The target is an ArsR family transcriptional regulator from Thermoprotei.

Target sequence: MVKIKIEDVLPSGERISITLEGREVNKRRIMQILDLLKIMGSPPSFKEEKLGETIWRIIVENYGDGSWFTSRELLLSLERELGINVKLNTVATYLLRFYRRGLLERDKVSGYGIKYRLKAFSTTLT

Starting minibinder: NDPNKVKVTMEKQGKTIKISIERGDLLKVYVEIEFPSYWTEKEMLRFGRKVTKLILKKLFGIDVNQ

Folding the sequences together gives this model.
């Protein structure tokens, strides 16, 4: 029985392994798996993908000089500049992800949470 | 059921999701996904469900609608 194993690391850091077995395993099925990996490696939601890119763009445009900002301030910018209506928790989740990927710095302010800024070498290095 | 039954299972073990999709001995697909530590359980399960639906659609010709 033929067994094919394909391994990959997705752009978001997930480690994925796909194993095919069976009588219908052939070149066509292998090509389908490779196409599937390409789809999964794209930013996840067909709609949430645009939101993440949009949030990042606003961060760079409004705070590209290294100014500190909070998730609330970013939410107001999204709403005012683009008419986007999302929950504060959604914005906070994206900021945490950017921080954990090394794109932002953060500072915990007692009483009212966390402020973020772009890392110097991601926006001001030449 | 579609020409033969398709058996689908999904398990979570810590930061790993394991998916098994089988149509008898004709086609069996096993997926293992290890997630970075910052993913929540909710996000991992959501991703696992998306992968399952995609495989069912692309390889098995089954469009899951509910």
């Amino acid at each position: 029985m033929v067994k094919i194993k394909i391994e990959d690391v997705l752009p978001s850091g997930e480690r994925i392994s796909i194993t095919l077995e069976g009588r219908e395993v052939n070149k066509r099925r292998i090509m389908q798996i490779l196409d599937l990996l390409k789809i999964m490696g794209s930013p996840p939601s067909f709609k949430e993908e645009k939101l993440g890119e949009t949030i990042w763009r606003i961060i760079v445009e409004n705070y590209g000089d290294g100014s500190w900002f909070t998730s609330r301030e970013l939410l107001l910018s999204l709403e005012r500049e683009l008419g986007i209506n999302v929950k504060l928790n959604t914005v906070a989740t994206y900021l945490l992800r950017f921080y954990r990927r090394g794109l932002l710095e953060r500072d915990k302010v007692s009483g009212y949470g966390i402020k973020y800024r772009l890392k110097a070498f991601s926006t001001t290095l030449t | 059921n579609d020409p033969n039954k398709v058996k689908v299972t999904m398990e979570k073990q810590g930061k790993t999701i394991k998916i098994s999709i089988e149509r008898g001995d004709l086609l069996k697909v096993y997926v293992e996904i290890e997630f970075p530590s910052y993913w929540t359980e909710k996000e991992m399960l959501r991703f696992g469900r998306k992968v399952t639906k995609l495989i069912l659609k692309k390889l098995f010709g089954i469009d899951v609608n509910q």

All structures and binding effects here are model predictions, and experiments might show something different.

In the first round, swapping the binder's tyrosine 30 to glutamate and phenylalanine 47 to methionine leaves predicted affinity about unchanged. Position 30, on the binder's third strand, keeps its backbone hydrogen bond to target Thr19 but stops packing against Thr19 and Glu21. On the helix, position 47 trades target Leu10 for Phe46. New contacts from binder Asp25 and Leu27 may compensate. The starting design remains the reference, the best so far.

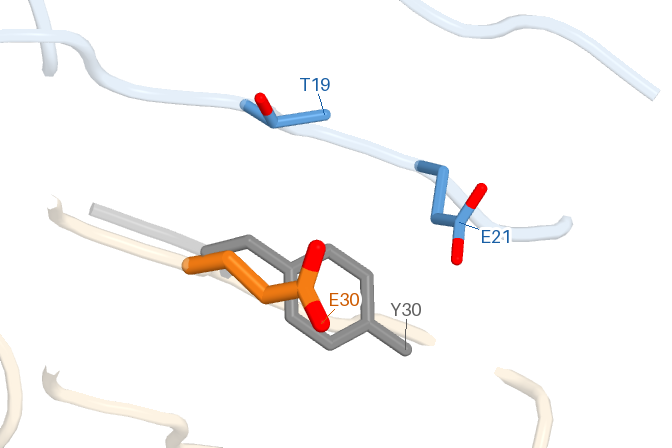
Tyrosine 30 to glutamate beside target Thr19 and Glu21, with the old side chain gray, the new one orange and target residues blue. Dashes in these pictures mark polar contacts in a single prediction; the description keeps to bonds found in a majority of the models.

The variant with aspartate 25 to glutamate, leucine 26 to lysine, leucine 59 to glutamine and asparagine 65 to proline is predicted to bind much like the reference. Loop position 25 loses its backbone bond to target Arg23, while Lys26 keeps leucine's contacts and position 65 stays uninvolved. Gln59 stops packing on target Leu36 but adds hydrogen bonds to Arg29 and Gln32, so this helix position seems to accept polar groups.

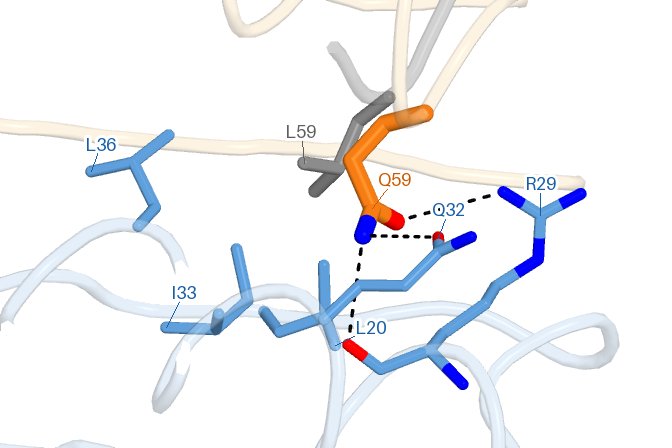
Leucine 59 to glutamine near target Arg29, Gln32, Ile33 and Leu36.

If leucine 27 to glutamine and glutamate 34 to threonine are tested, they should come out behind the reference. Position 27 only grazes the target either way, and the shorter Thr34 no longer lies against target Arg15. The binder shifts, losing backbone bonds from its residues 25 and 26 to target Arg23 and Glu24. That frayed strand pairing plausibly explains the drop.

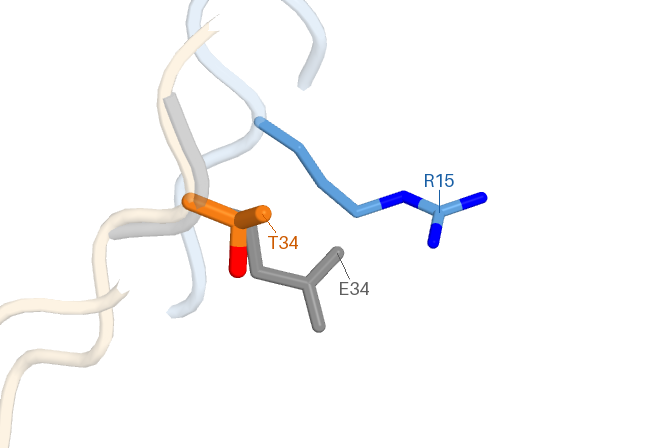
Glutamate 34 to threonine beside target Arg15.

Introducing tyrosine 30 to arginine, glutamate 32 to tyrosine, isoleucine 33 to methionine and valine 51 to glutamate sharply lowers predicted affinity. Arg30 trades ring packing for a salt bridge with target Glu21, Tyr32 keeps the backbone bond to target Ser17, and Met33 loses contact with target Glu14. Glu51 puts a charge against the target's hydrophobic Met40, probably at a cost, though no swap is isolated.

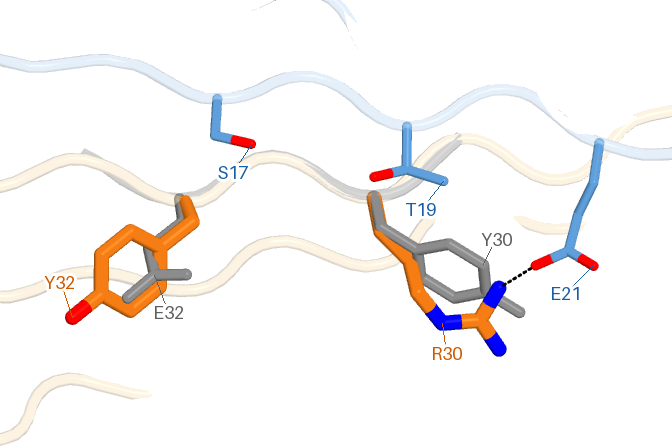
Tyrosine 30 to arginine and glutamate 32 to tyrosine along target Ser17, Thr19 and Glu21.

With valine 29 to isoleucine and lysine 58 to serine, modelled binding is about the same as the reference's. Ile29 sits on target Leu20 as valine does. Ser58 gives up a salt bridge to target Asp35 and touches Leu36 instead, suggesting that bridge is dispensable.

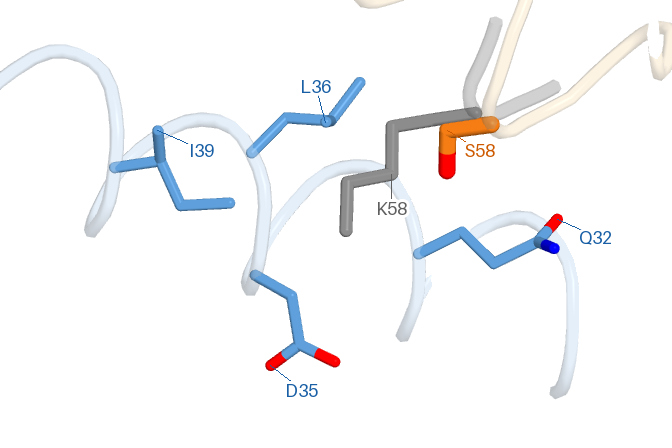
Lysine 58 to serine near target Gln32, Asp35 and Leu36.

Swapping proline 36 to lysine and leucine 59 to asparagine should come out level with the reference. Loop residue Lys36 keeps contact with target Gly13 but not Glu14. Asn59 exchanges packing on target Gln32, Ile33 and Leu36 for a hydrogen bond to Gln32. Other contacts loosen, perhaps offset by a new hydrogen bond from binder Trp39 to target Glu14.

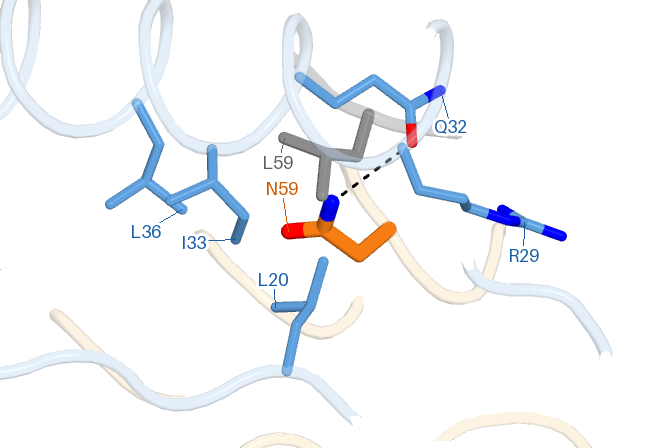
Leucine 59 to asparagine near target Arg29, Gln32, Ile33 and Leu36.

Introducing aspartate 25 to tyrosine and phenylalanine 35 to glutamine decreases predicted affinity. Tyr25 loses the backbone bond to target Arg23, but so did the tolerated glutamate. Likelier causes are the lost packing of loop position 35 on target Glu14, or the repulsive approach of binder Arg23 to target Arg29.

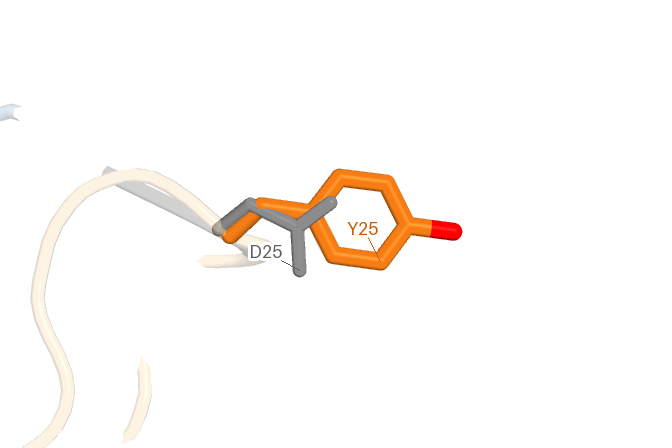
Aspartate 25 to tyrosine, with no target residue near enough to draw.

The variant with leucine 26 to arginine and phenylalanine 47 to lysine is predicted to be a stronger binder and becomes the reference. Arg26 keeps both backbone bonds and adds a salt bridge to target Glu24, despite the nearby positive charge of target Arg23. Lys47 leaves target Leu10 for a salt bridge with Glu14 and a hydrogen bond to the Met40 backbone. Both now answer an acidic residue, and either could supply the gain.

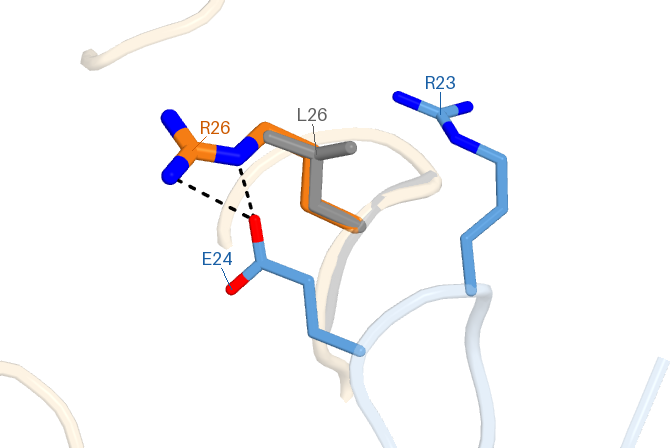
Leucine 26 to arginine beside target Arg23 and Glu24.

If glutamate 32 to methionine and tyrosine 38 to valine are tested, they should match the new reference. Position 32 holds target Ser17 through its backbone, which methionine preserves. Tyr38 only brushes target Ser12 in this reference, so valine has little to lose.

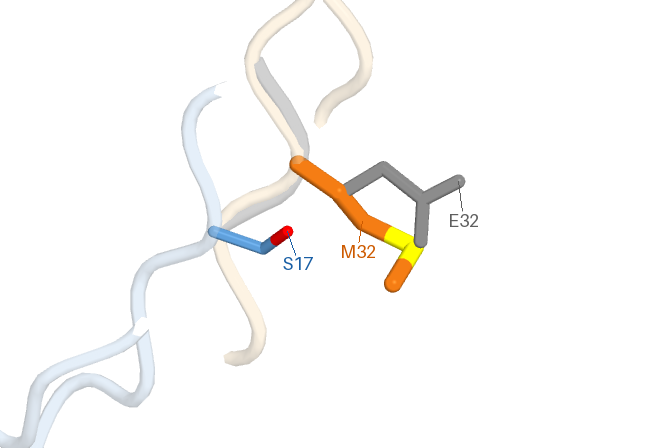
Glutamate 32 to methionine opposite target Ser17.

Introducing lysine 28 to histidine, glutamate 32 to proline, phenylalanine 35 to leucine and valine 51 to isoleucine greatly reduces predicted affinity. His28 stops packing on target Glu21, and binder Tyr30 loses its packing too, while Leu35 and Ile51 keep their partners. Pro32 retains a backbone bond to target Ser17, but proline lacks an amide hydrogen and fits strands poorly, making it a reasonable suspect.

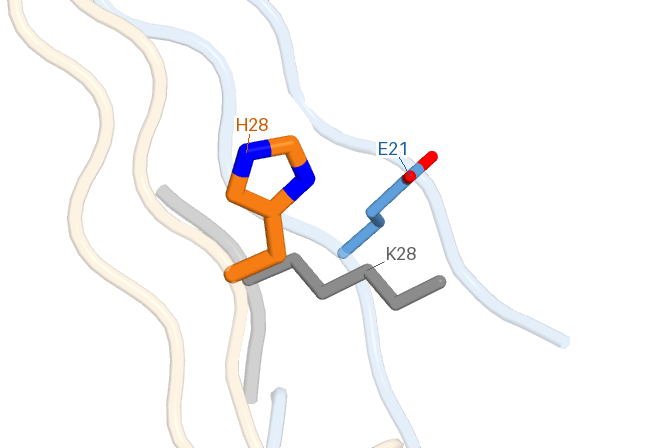
Lysine 28 to histidine beside target Glu21.

The variant with glutamate 34 to leucine, tryptophan 39 to phenylalanine, lysine 50 to arginine and leucine 54 to methionine is predicted to bind more strongly and becomes the reference. Leu34 packs along target Arg15, and Phe39 touches target Ser12 as well as Glu14. On the helix, position 50 goes from no steady contact to hydrogen bonds with the backbone of target Ile39 and Ser42, at the end of the target's helix. Flexible Met54 extends leucine's contact with target Leu36 and Ile39 to Met40. The gain belongs to the four swaps together.

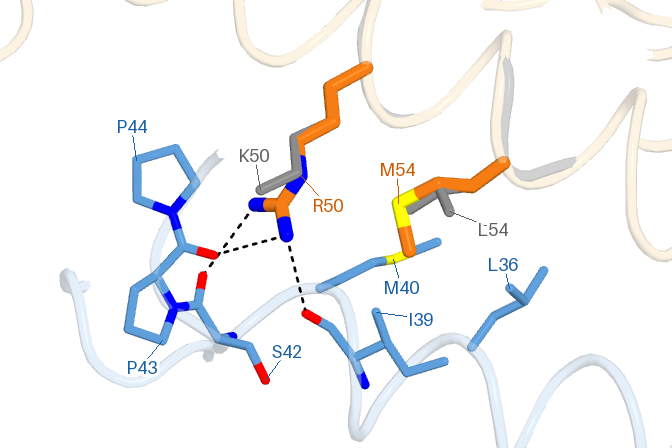
Leucine 54 to methionine and lysine 50 to arginine near target Leu36, Ile39, Met40 and Ser42.

Swapping proline 3 to glutamate and asparagine 65 to proline should finish level with the reference. Both sit in terminal loops, without steady target contact before or after.

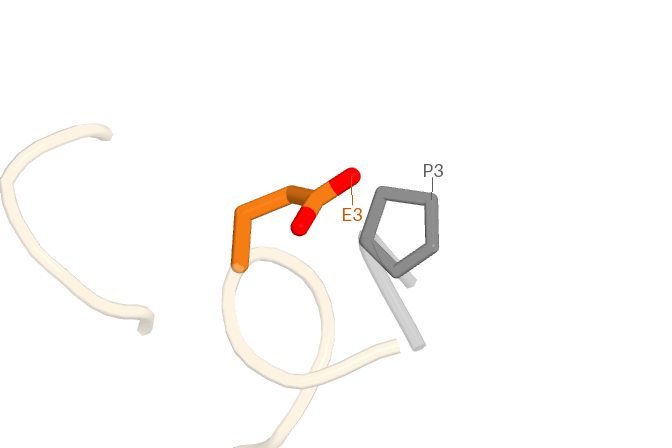
Proline 3 to glutamate, with no target residue close enough to show.

Introducing glutamate 22 to lysine, aspartate 25 to lysine, arginine 46 to alanine and lysine 47 to methionine leaves predicted affinity essentially unchanged. Binder positions 22 and 46 stay off the interface, and Lys25 loses the backbone bond to target Arg23. Met47 forfeits the bonds to target Glu14 and Met40, which suggests Lys47 is not essential and Arg26 may have mattered more to their shared gain.

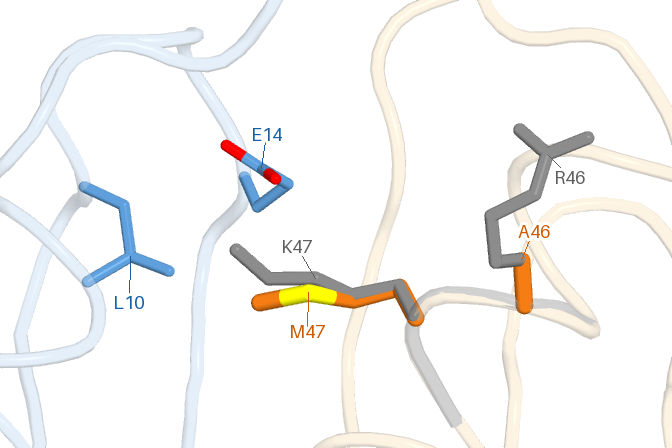
Lysine 47 to methionine and arginine 46 to alanine, with target Leu10 and Glu14.

The variant with arginine 26 to tyrosine, lysine 47 to glutamate, lysine 58 to glycine and leucine 59 to isoleucine is a weaker predicted binder than the reference. Tyr26 loses the salt bridge to target Glu24, although binder Arg23 forms one, and Glu47 brings a like charge to target Glu14. Gly58 nearly lets go of target Gln32 and may loosen the helix, whereas Ile59 gains contacts. Charge mismatch is a plausible contributor.

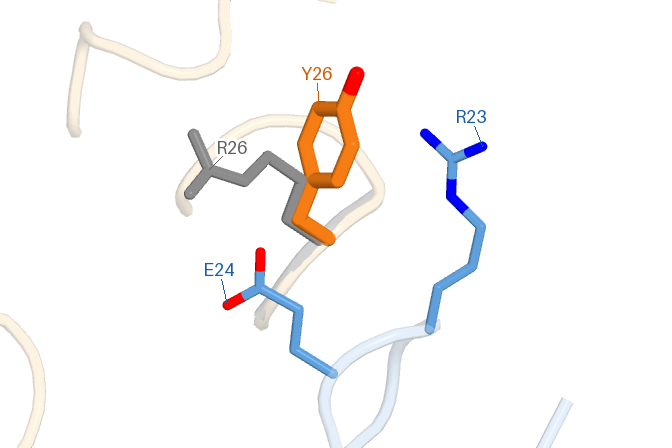
Arginine 26 to tyrosine beside target Arg23 and Glu24.

If lysine 5 to arginine and glutamine 13 to threonine are tested, they should tie with the reference. Neither the loop position nor the first-strand position engages the target in either form.

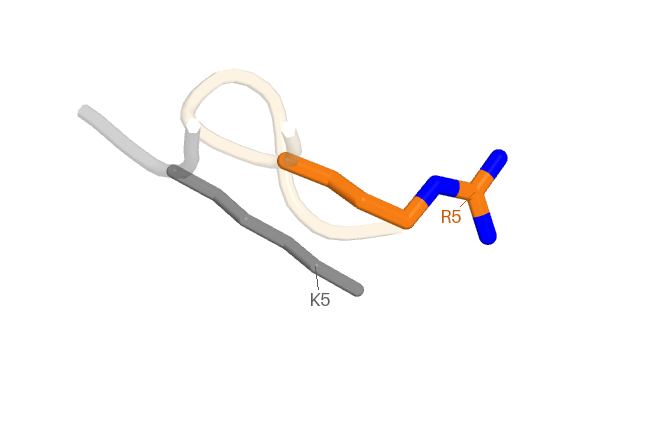
Lysine 5 to arginine, with no target residue in drawing range.

Introducing arginine 26 to leucine, leucine 27 to phenylalanine, lysine 28 to arginine and methionine 54 to isoleucine lowers predicted affinity substantially. Leu26 loses the salt bridge to target Glu24, and branched Ile54 touches only target Leu36, dropping Ile39 and Met40. Phe27 spreads onto target Glu24 and Val25, and Arg28 forms a salt bridge with target Glu21, but these additions apparently cannot compensate.

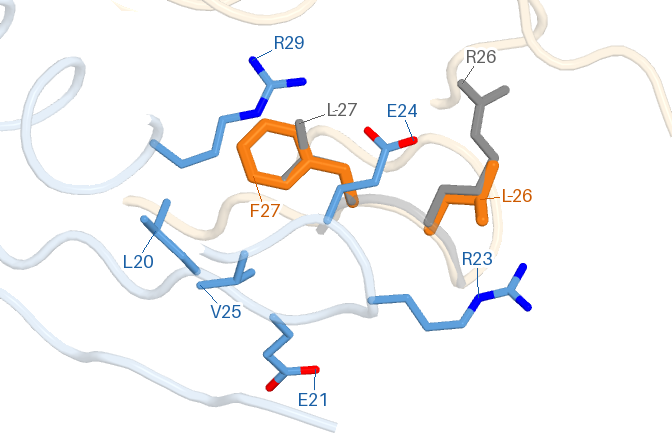
Arginine 26 to leucine and leucine 27 to phenylalanine near target Arg23, Glu24, Val25 and Arg29.

The best design by prediction therefore carries Arg26, Leu34, Phe39, Lys47, Arg50 and Met54: NDPNKVKVTMEKQGKTIKISIERGDRLKVYVEILFPSYFTEKEMLRKGRRVTKMILKKLFGIDVNQ

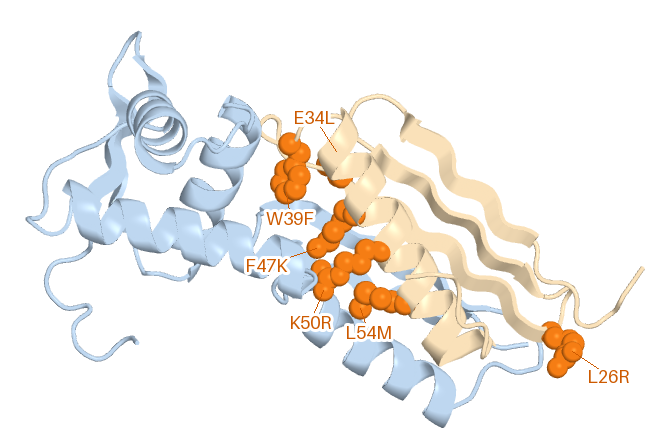
The final complex, with the target pale blue, the binder pale orange and changed side chains as orange spheres.

For this target, the predictions favor a binder whose residues 26 to 34 pair backbone to backbone with the stretch from target Glu24 to Arg15. Hydrophobic residues at binder positions 29, 31 and 33 cover target Leu20, Ile18 and Ile16, while phenylalanines at 35 and 39 rest against target Glu14. Arginine suits position 26, opposite target Glu24, and lysine suits 47, though methionine is tolerated. The binder's helix does best with Arg50 reaching the target backbone, and with Val51 and Met54 on the patch formed by target Leu36, Ile39 and Met40. Positions 58 and 59 accept some polar side chains.

The predictions argue against proline in the pairing strand, acidic residues at 47 or 51, and reduced packing at 34, 35 or 54, although each of these appears only alongside other swaps.